Interviewer: A lone tryptophan sits among the helices, strands and loops of this site on a lysozyme inhibitor LprI family protein from Burkholderia gladioli. The binder is an 87-residue helical miniprotein.

Target sequence, possibly a single domain: MKSVRGRALLTFAVFATDFVAGVSEVPAAGFDCRYAKSHVEKLICADTELSRLDSKLKDLFVKVQNETSGHDGETGTLIDPIGDEQRQWRETVRDRCPDASCLRKAYDARIRQVQEKWSEVLR

Starting binder: MTEEELREIVEALIDAAERRDRRRFFRLWRRLRRLMPSTALGQDALSVVSGYGFLAFAPDGSEEENQAYLDRTIRILRRILERLDAQ

Predicted structure:
Amino acid sequence: MKSVRGRALLTFAVFATDFVAGVSEVPAAGFDCRYAKSHVEKLICADTELSRLDSKLKDLFVKVQNETSGHDGETGTLIDPIGDEQRQWRETVRDRCPDASCLRKAYDARIRQVQEKWSEVLR
Amino acid sequence: MTEEELREIVEALIDAAERRDRRRFFRLWRRLRRLMPSTALGQDALSVVSGYGFLAFAPDGSEEENQAYLDRTIRILRRILERLDAQ
């Protein structure tokens, strides 16, 4: 009657070893901080909140992209509207930030924009 | 999903787009998505509505940009109707 904890511990240990690959190695950001090269990437990786915001935006982005990307059946051209928007936002907004304060505002604004614009997909 | 169901939804999507009826357009998109079309024409319809159709109603788009995406969506959906008629 007292040995149930031993089995639960073994089961929990098996679950524990099945953690998401690289959770402790994967950065809190949505990219691998071991390879951060730009000034902006280094700022994101050095700031826990910015890393969290980057991961949140990536999760939203992937969810929207999964529902909205496809191909134009006439031309075979990729239709990837949030992919195009995200690249443009990175180049024209995020990567022009000089410091972490600018980046926090940029991420907060982008996250709200994605949630509002793509609300029909995210519901 | 049958070809008749696809035709009906595509015709309704075109009408909603021409009337700029955002709520009906997205209701029809959710219906099309829920039906999980398996045919090439059904997947084409879902792709254009999910991509260009959402851009046509983007709140941060200019009137000119939104209209251009709307026109493209309608054009592609009408060609899907033509291909359905040819089968």

Designer: That tryptophan is the target's W118. Every structure and binding outcome here is computed, and none is measured.

Interviewer: The first step is T to S at position 39, a binder loop residue with no lasting target contact. How does it look for binding?

Designer: Promising: predicted binding improves greatly, and this becomes the parent sequence. S39 makes no lasting contact either. Elsewhere, the binder's W29 gains the target's E67, its R30 gains R123 and the E120 backbone, and its D60 lets go of Q113 and K117. The contacts don't explain how the mutation does this.

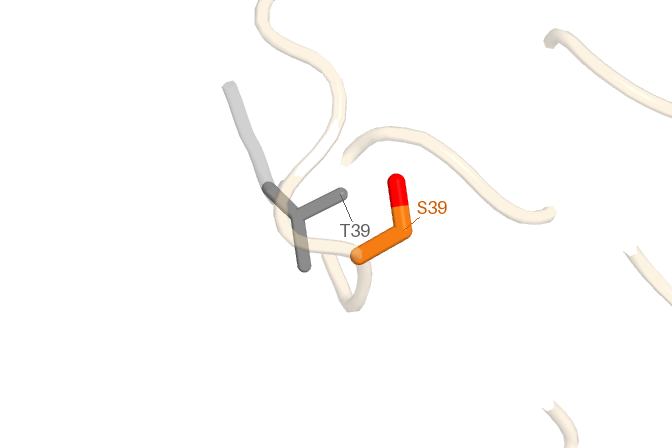
T to S at position 39, old binder overlaid on the new pose, with the old side chain gray, the new one orange and no target residue (blue in close-ups) near enough to draw. Throughout, dashed lines are the polar contacts of just the one model drawn; the discussion ignores those that don't recur across predictions.

Interviewer: In helix 2, F26 rests against the target's E120 and V121. Does F to L at position 26 reduce binding?

Designer: Yes, the prediction falls sharply, and no reliable pose emerges. Leucine may be too small to replace the ring's broad face.

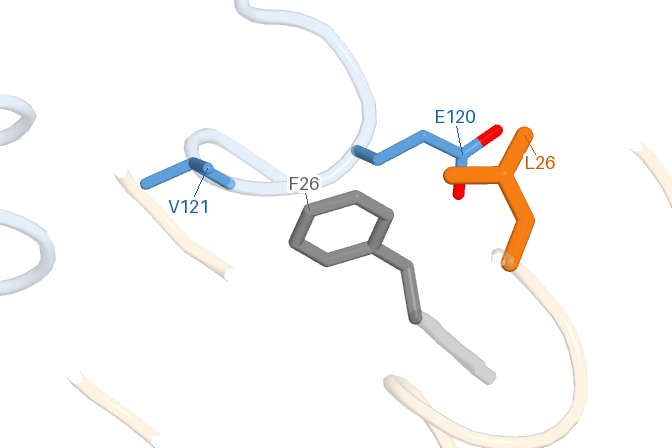
F to L at position 26, with target E120 and V121.

Interviewer: R33 pairs with the target's E67 and hydrogen-bonds to the backbone of V121 and R123. V48 touches target G70, H71 and I79. What's the likely effect of R to K at position 33 with V to T at position 48?

Designer: Likely a large loss. The pose shifts. K33 keeps the salt bridge but loses the backbone bonds, perhaps missing arginine's extra donors. T48 trades its packing for a bond to the target's G73 backbone. Either could be responsible.

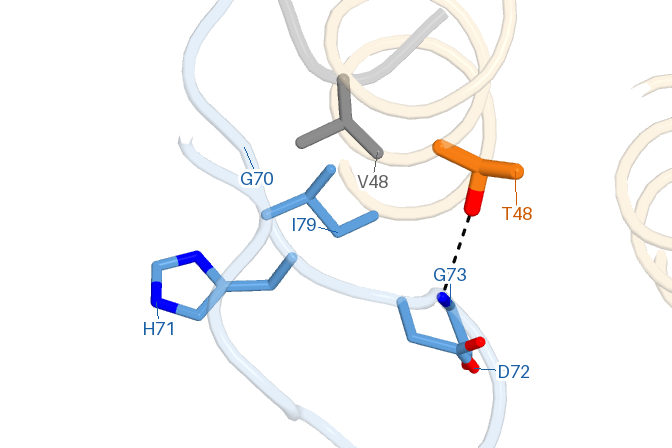
V to T at position 48, with target G70, H71, D72, G73 and I79.

Interviewer: R30 bonds to the target's E120 by charge and backbone, and lies against R123. S47 touches target E67 and T68 and bonds to the S69 backbone. Can I order R to E at position 30 with S to G at position 47 without losing binding?

Designer: No, binding likely drops steeply. Both new residues only graze the target, and R33 loses its backbone bonds. An acid beside the target's E120 is plausibly repelled, while glycine may loosen helix 3.

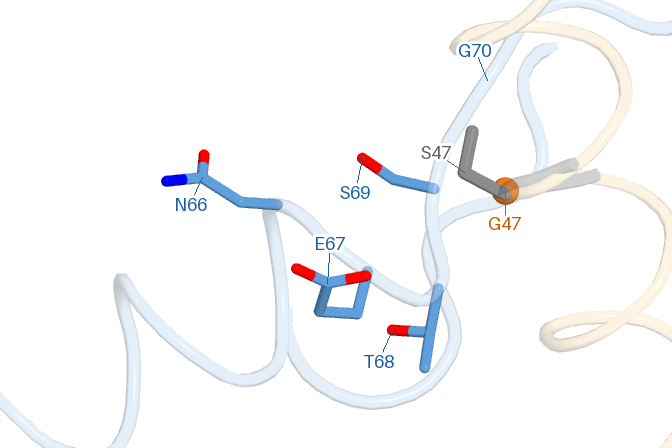
S to G at position 47, with target N66, E67, T68, S69 and G70.

Interviewer: R30 still holds the target's E120, and R75 in helix 4 pairs with its E74. Does R to L at position 30 with R to F at position 75 improve affinity?

Designer: No, predicted affinity drops heavily. L30 loses touch with the target, F75 only brushes E74, and R33's backbone bonds go again. Both mutations remove a positive charge facing an acid, a likely cost that can't be divided between them.

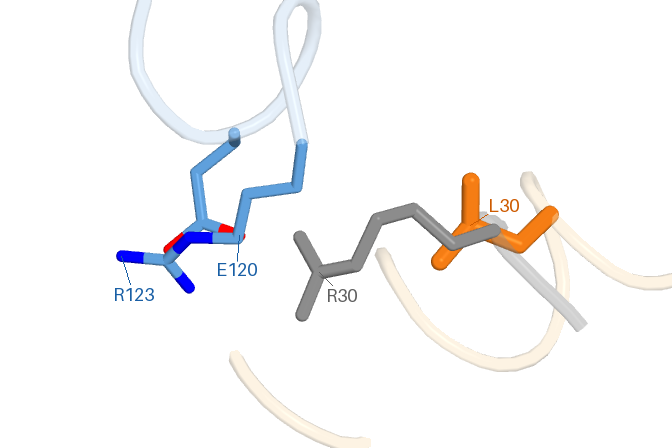
R to L at position 30, with target E120 and R123.

Interviewer: In helix 3, V48 touches the target's G70, H71 and I79, and L55 touches its P81. What comes of V to L at position 48 with L to R at position 55?

Designer: Improvement, as predicted, and both mutations join the parent sequence. L48 lies against the target's G70 and D72. R55 keeps P81, adds I79 and forms a salt bridge with D84. Arginine plausibly suits this spot because its stem covers nonpolar residues while its tip reaches the acid, though neither mutation is isolated.

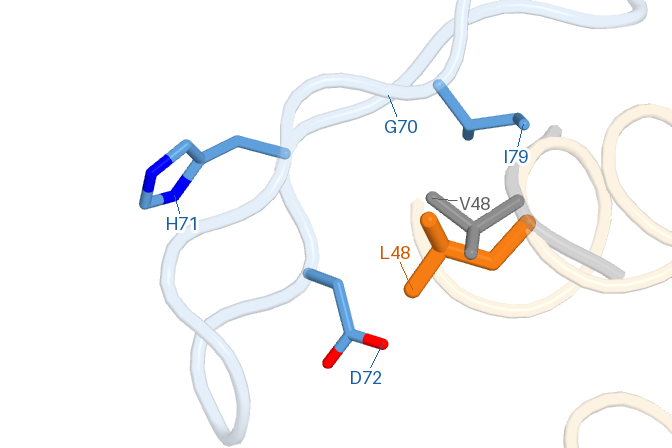
V to L at position 48, with target G70, H71, D72 and I79.

Interviewer: With L48 now against the target's G70 and D72, how does L to H at position 48 look?

Designer: Poor; predicted binding deteriorates badly, with no dependable pose. A polar ring may fit this strand surface less well than valine or leucine.

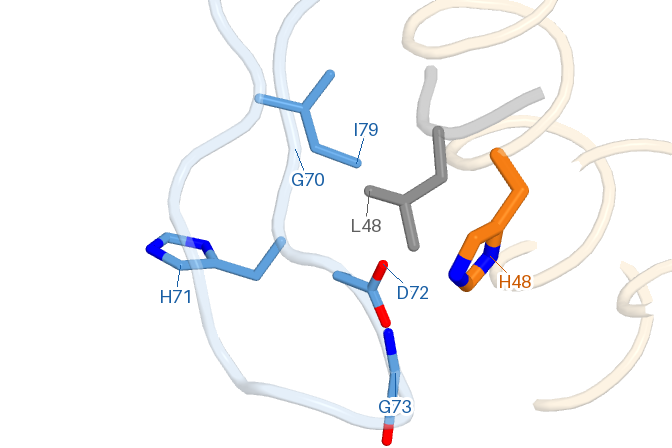
L to H at position 48, with target G70, H71, D72, G73 and I79.

Interviewer: The binder's G51 only skims the target's T68, I79 and P81. Does G to P at position 51 reduce binding?

Designer: Yes, drastically in the prediction, and the binder can't be placed with confidence. Proline lacks the backbone hydrogen a helix needs, so it probably distorts helix 3. Its ring may also crowd the target.

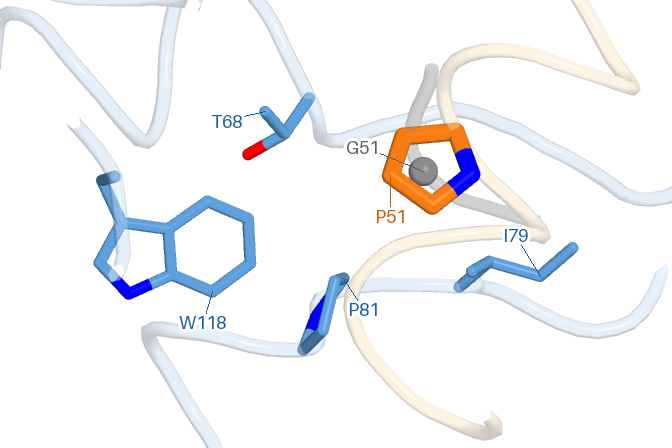
G to P at position 51, with target T68, I79, P81 and W118.

Interviewer: W29 leans on the target's E67 and V121, and F54 on its T68, W118 and V121. What's the likely effect of W to L at position 29 with F to Y at position 54?

Designer: Likely a major loss, with no trustworthy pose. Leucine offers less surface, and tyrosine may push a hydroxyl into a nonpolar patch. The pair doesn't reveal which matters.

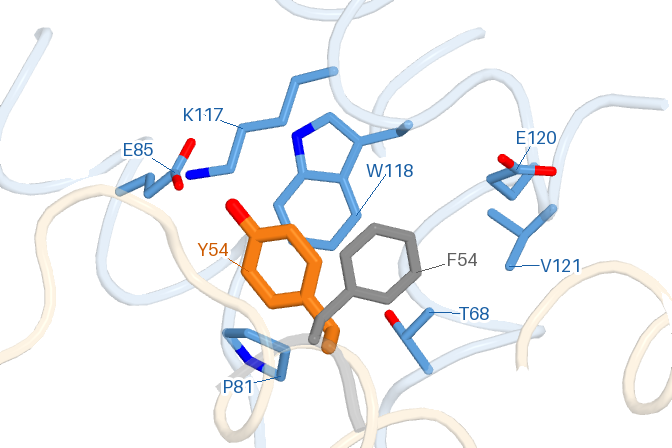
F to Y at position 54, overlaid on the earlier pose, with target T68, P81, W118 and V121.

Interviewer: S50 hydrogen-bonds to the target's E67 backbone, and G51 skims its T68, I79 and P81. Can I safely order S to T at position 50 with G to P at position 51?

Designer: No, binding likely drops a long way, and the pose is uncertain. Proline does that alone, so this says little about threonine.

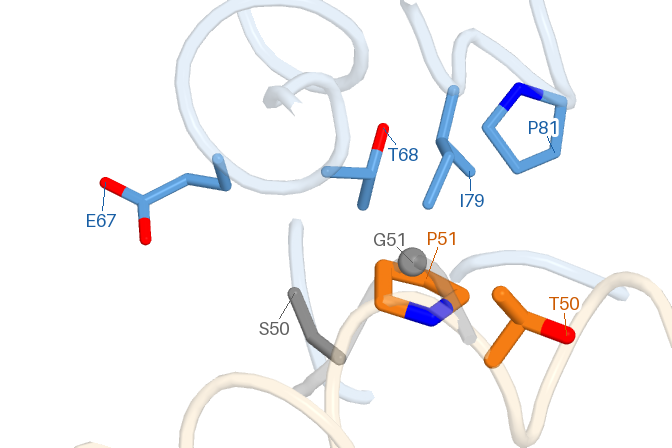
S to T at position 50 and G to P at position 51, with target E67, T68, I79 and P81.

Interviewer: R55 covers the target's I79 and P81 and pairs with D84, while the binder's Y69 just brushes I79. Does R to L at position 55 with Y to N at position 69 improve affinity?

Designer: No, computed affinity drops. L55 keeps only P81, N69 has no lasting contact, and F54 slips off the target's T68 and V121. This fits a useful salt bridge at position 55, though losing the tyrosine may contribute.

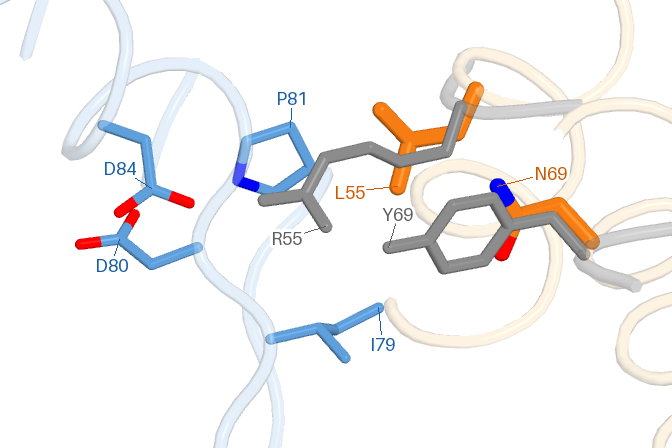
R to L at position 55 and Y to N at position 69, with target I79, D80, P81 and D84.

Interviewer: S50 still bonds to the target's E67 backbone. What comes of S to T at position 50 alone?

Designer: Decline, and a large predicted one. T50 touches the target's E67 and T68 but loses the hydrogen bond, and S47 loses its own to the N66 backbone. The added methyl probably disturbs a close fit.

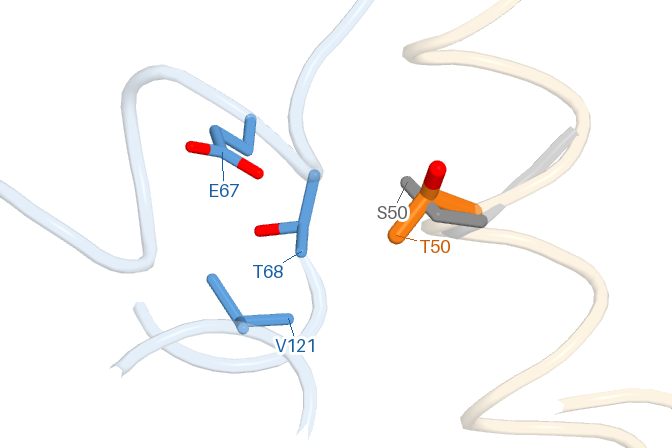
S to T at position 50, with target E67, T68 and V121.

Interviewer: Y52 hydrogen-bonds to the target's D72 and lies against both D72 and I79. How does Y to Q at position 52 look?

Designer: Poor; modelled binding falls far, and no convincing pose remains. Glutamine can hydrogen-bond, but probably can't replace the ring over I79.

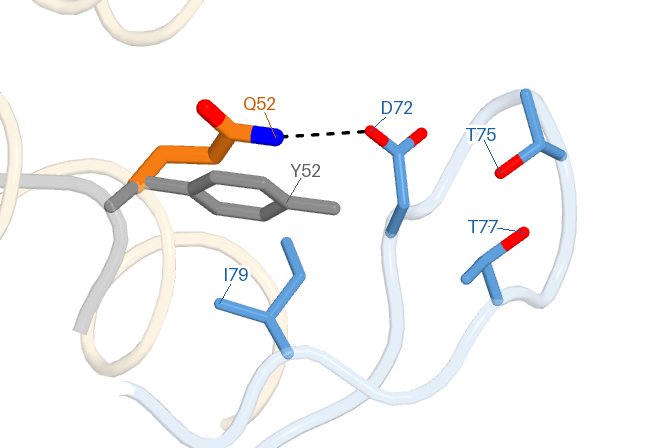
Y to Q at position 52, with target D72, T75, T77 and I79.

Interviewer: G51 sits lightly by the target's T68, I79 and P81, and F54 meets its T68, W118 and V121. Does G to P at position 51 with F to Y at position 54 reduce binding?

Designer: Yes, the predicted loss is severe and the pose unresolved. Proline could account for it all, leaving tyrosine's own effect unknown.

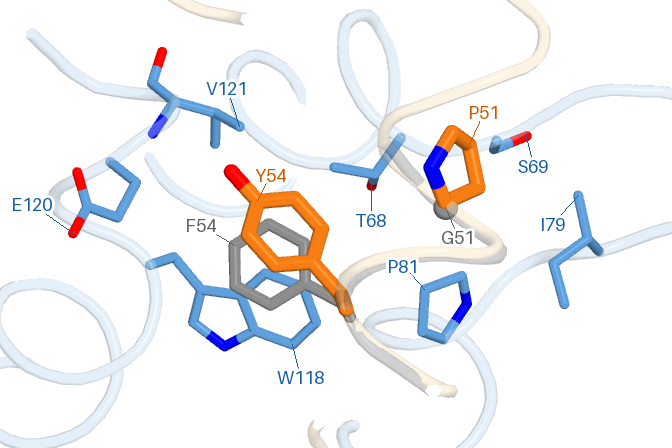
G to P at position 51 and F to Y at position 54, overlaid on the earlier pose, with target T68, I79, P81, W118 and V121.

Interviewer: The binder's D44 has no regular target contact, and G51 only slight ones. What's the likely effect of D to A at position 44 with G to P at position 51?

Designer: Likely a large loss, without a credible pose. Alanine favors helices, but apparently doesn't offset the proline.

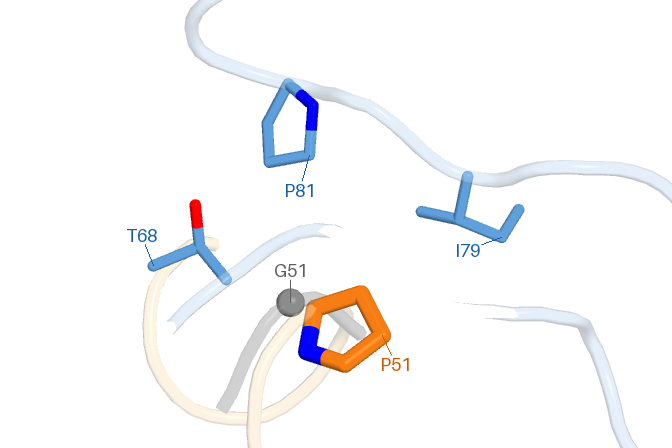
G to P at position 51, with target T68, I79 and P81.

Interviewer: In the current parent sequence, F26 touches just the target's E120. Can I order F to L at position 26 without losing binding?

Designer: No, binding likely drops sharply again, with no settled pose. The ring seems to matter more than its contact suggests, perhaps by supporting the binder's neighboring side chains.

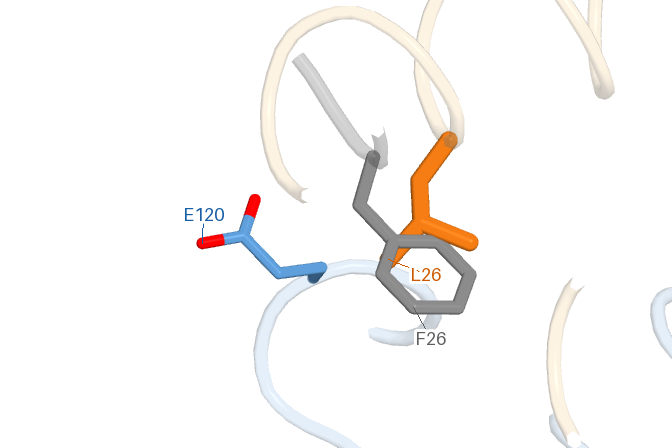
F to L at position 26, with target E120.

Interviewer: G51 grazes the target's T68, I79 and P81, and I76 in helix 4 grazes its D72. Does G to P at position 51 with I to V at position 76 improve affinity?

Designer: No, predicted affinity drops greatly and the placement is unreliable. Proline again seems sufficient, so valine can't be judged.

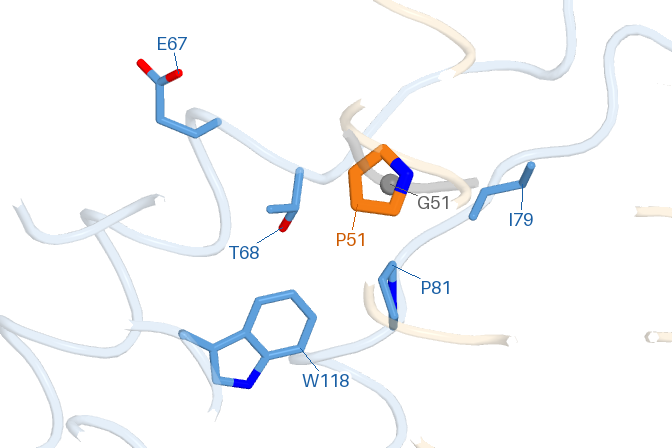
G to P at position 51, with target E67, T68, I79, P81 and W118.

Interviewer: Which design comes out best?

Designer: The one with T to S at position 39, V to L at position 48 and L to R at position 55. It is predicted to bind far better than the start, with a confidently modelled interface.

Final binder: MTEEELREIVEALIDAAERRDRRRFFRLWRRLRRLMPSSALGQDALSLVSGYGFRAFAPDGSEEENQAYLDRTIRILRRILERLDAQ

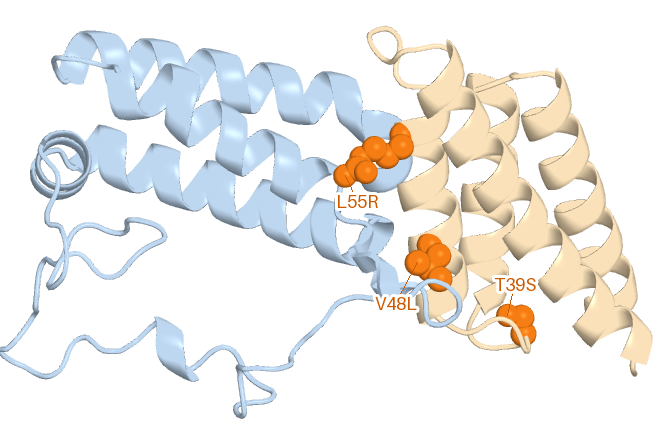
The final complex, target pale blue and binder pale orange, with side chains that differ from the start as orange spheres.

Interviewer: What does this target want from a binder?

Designer: The predictions favor positive charges facing its acids. The binder's R22 and R30 meet E120, R33 meets E67, R55 meets D84, R72 meets D72 and E74, and R79 meets E74, though none is tested alone.

They also favor aromatic rings: the binder's F26 against E120, Y52 over D72 and I79, and, on evidence from paired mutations only, W29 and F54 around V121, with F54 reaching W118. Helix 3 does best with nonpolar leucine at 48, small serines at 47 and 50 bonding to the target's backbone, and glycine at 51. Serine is preferred at 39, for unclear reasons.

They argue against proline at 51, threonine at 50, histidine at 48, removing the rings at 26 or 52, and stripping positive charge from beside the target's acids.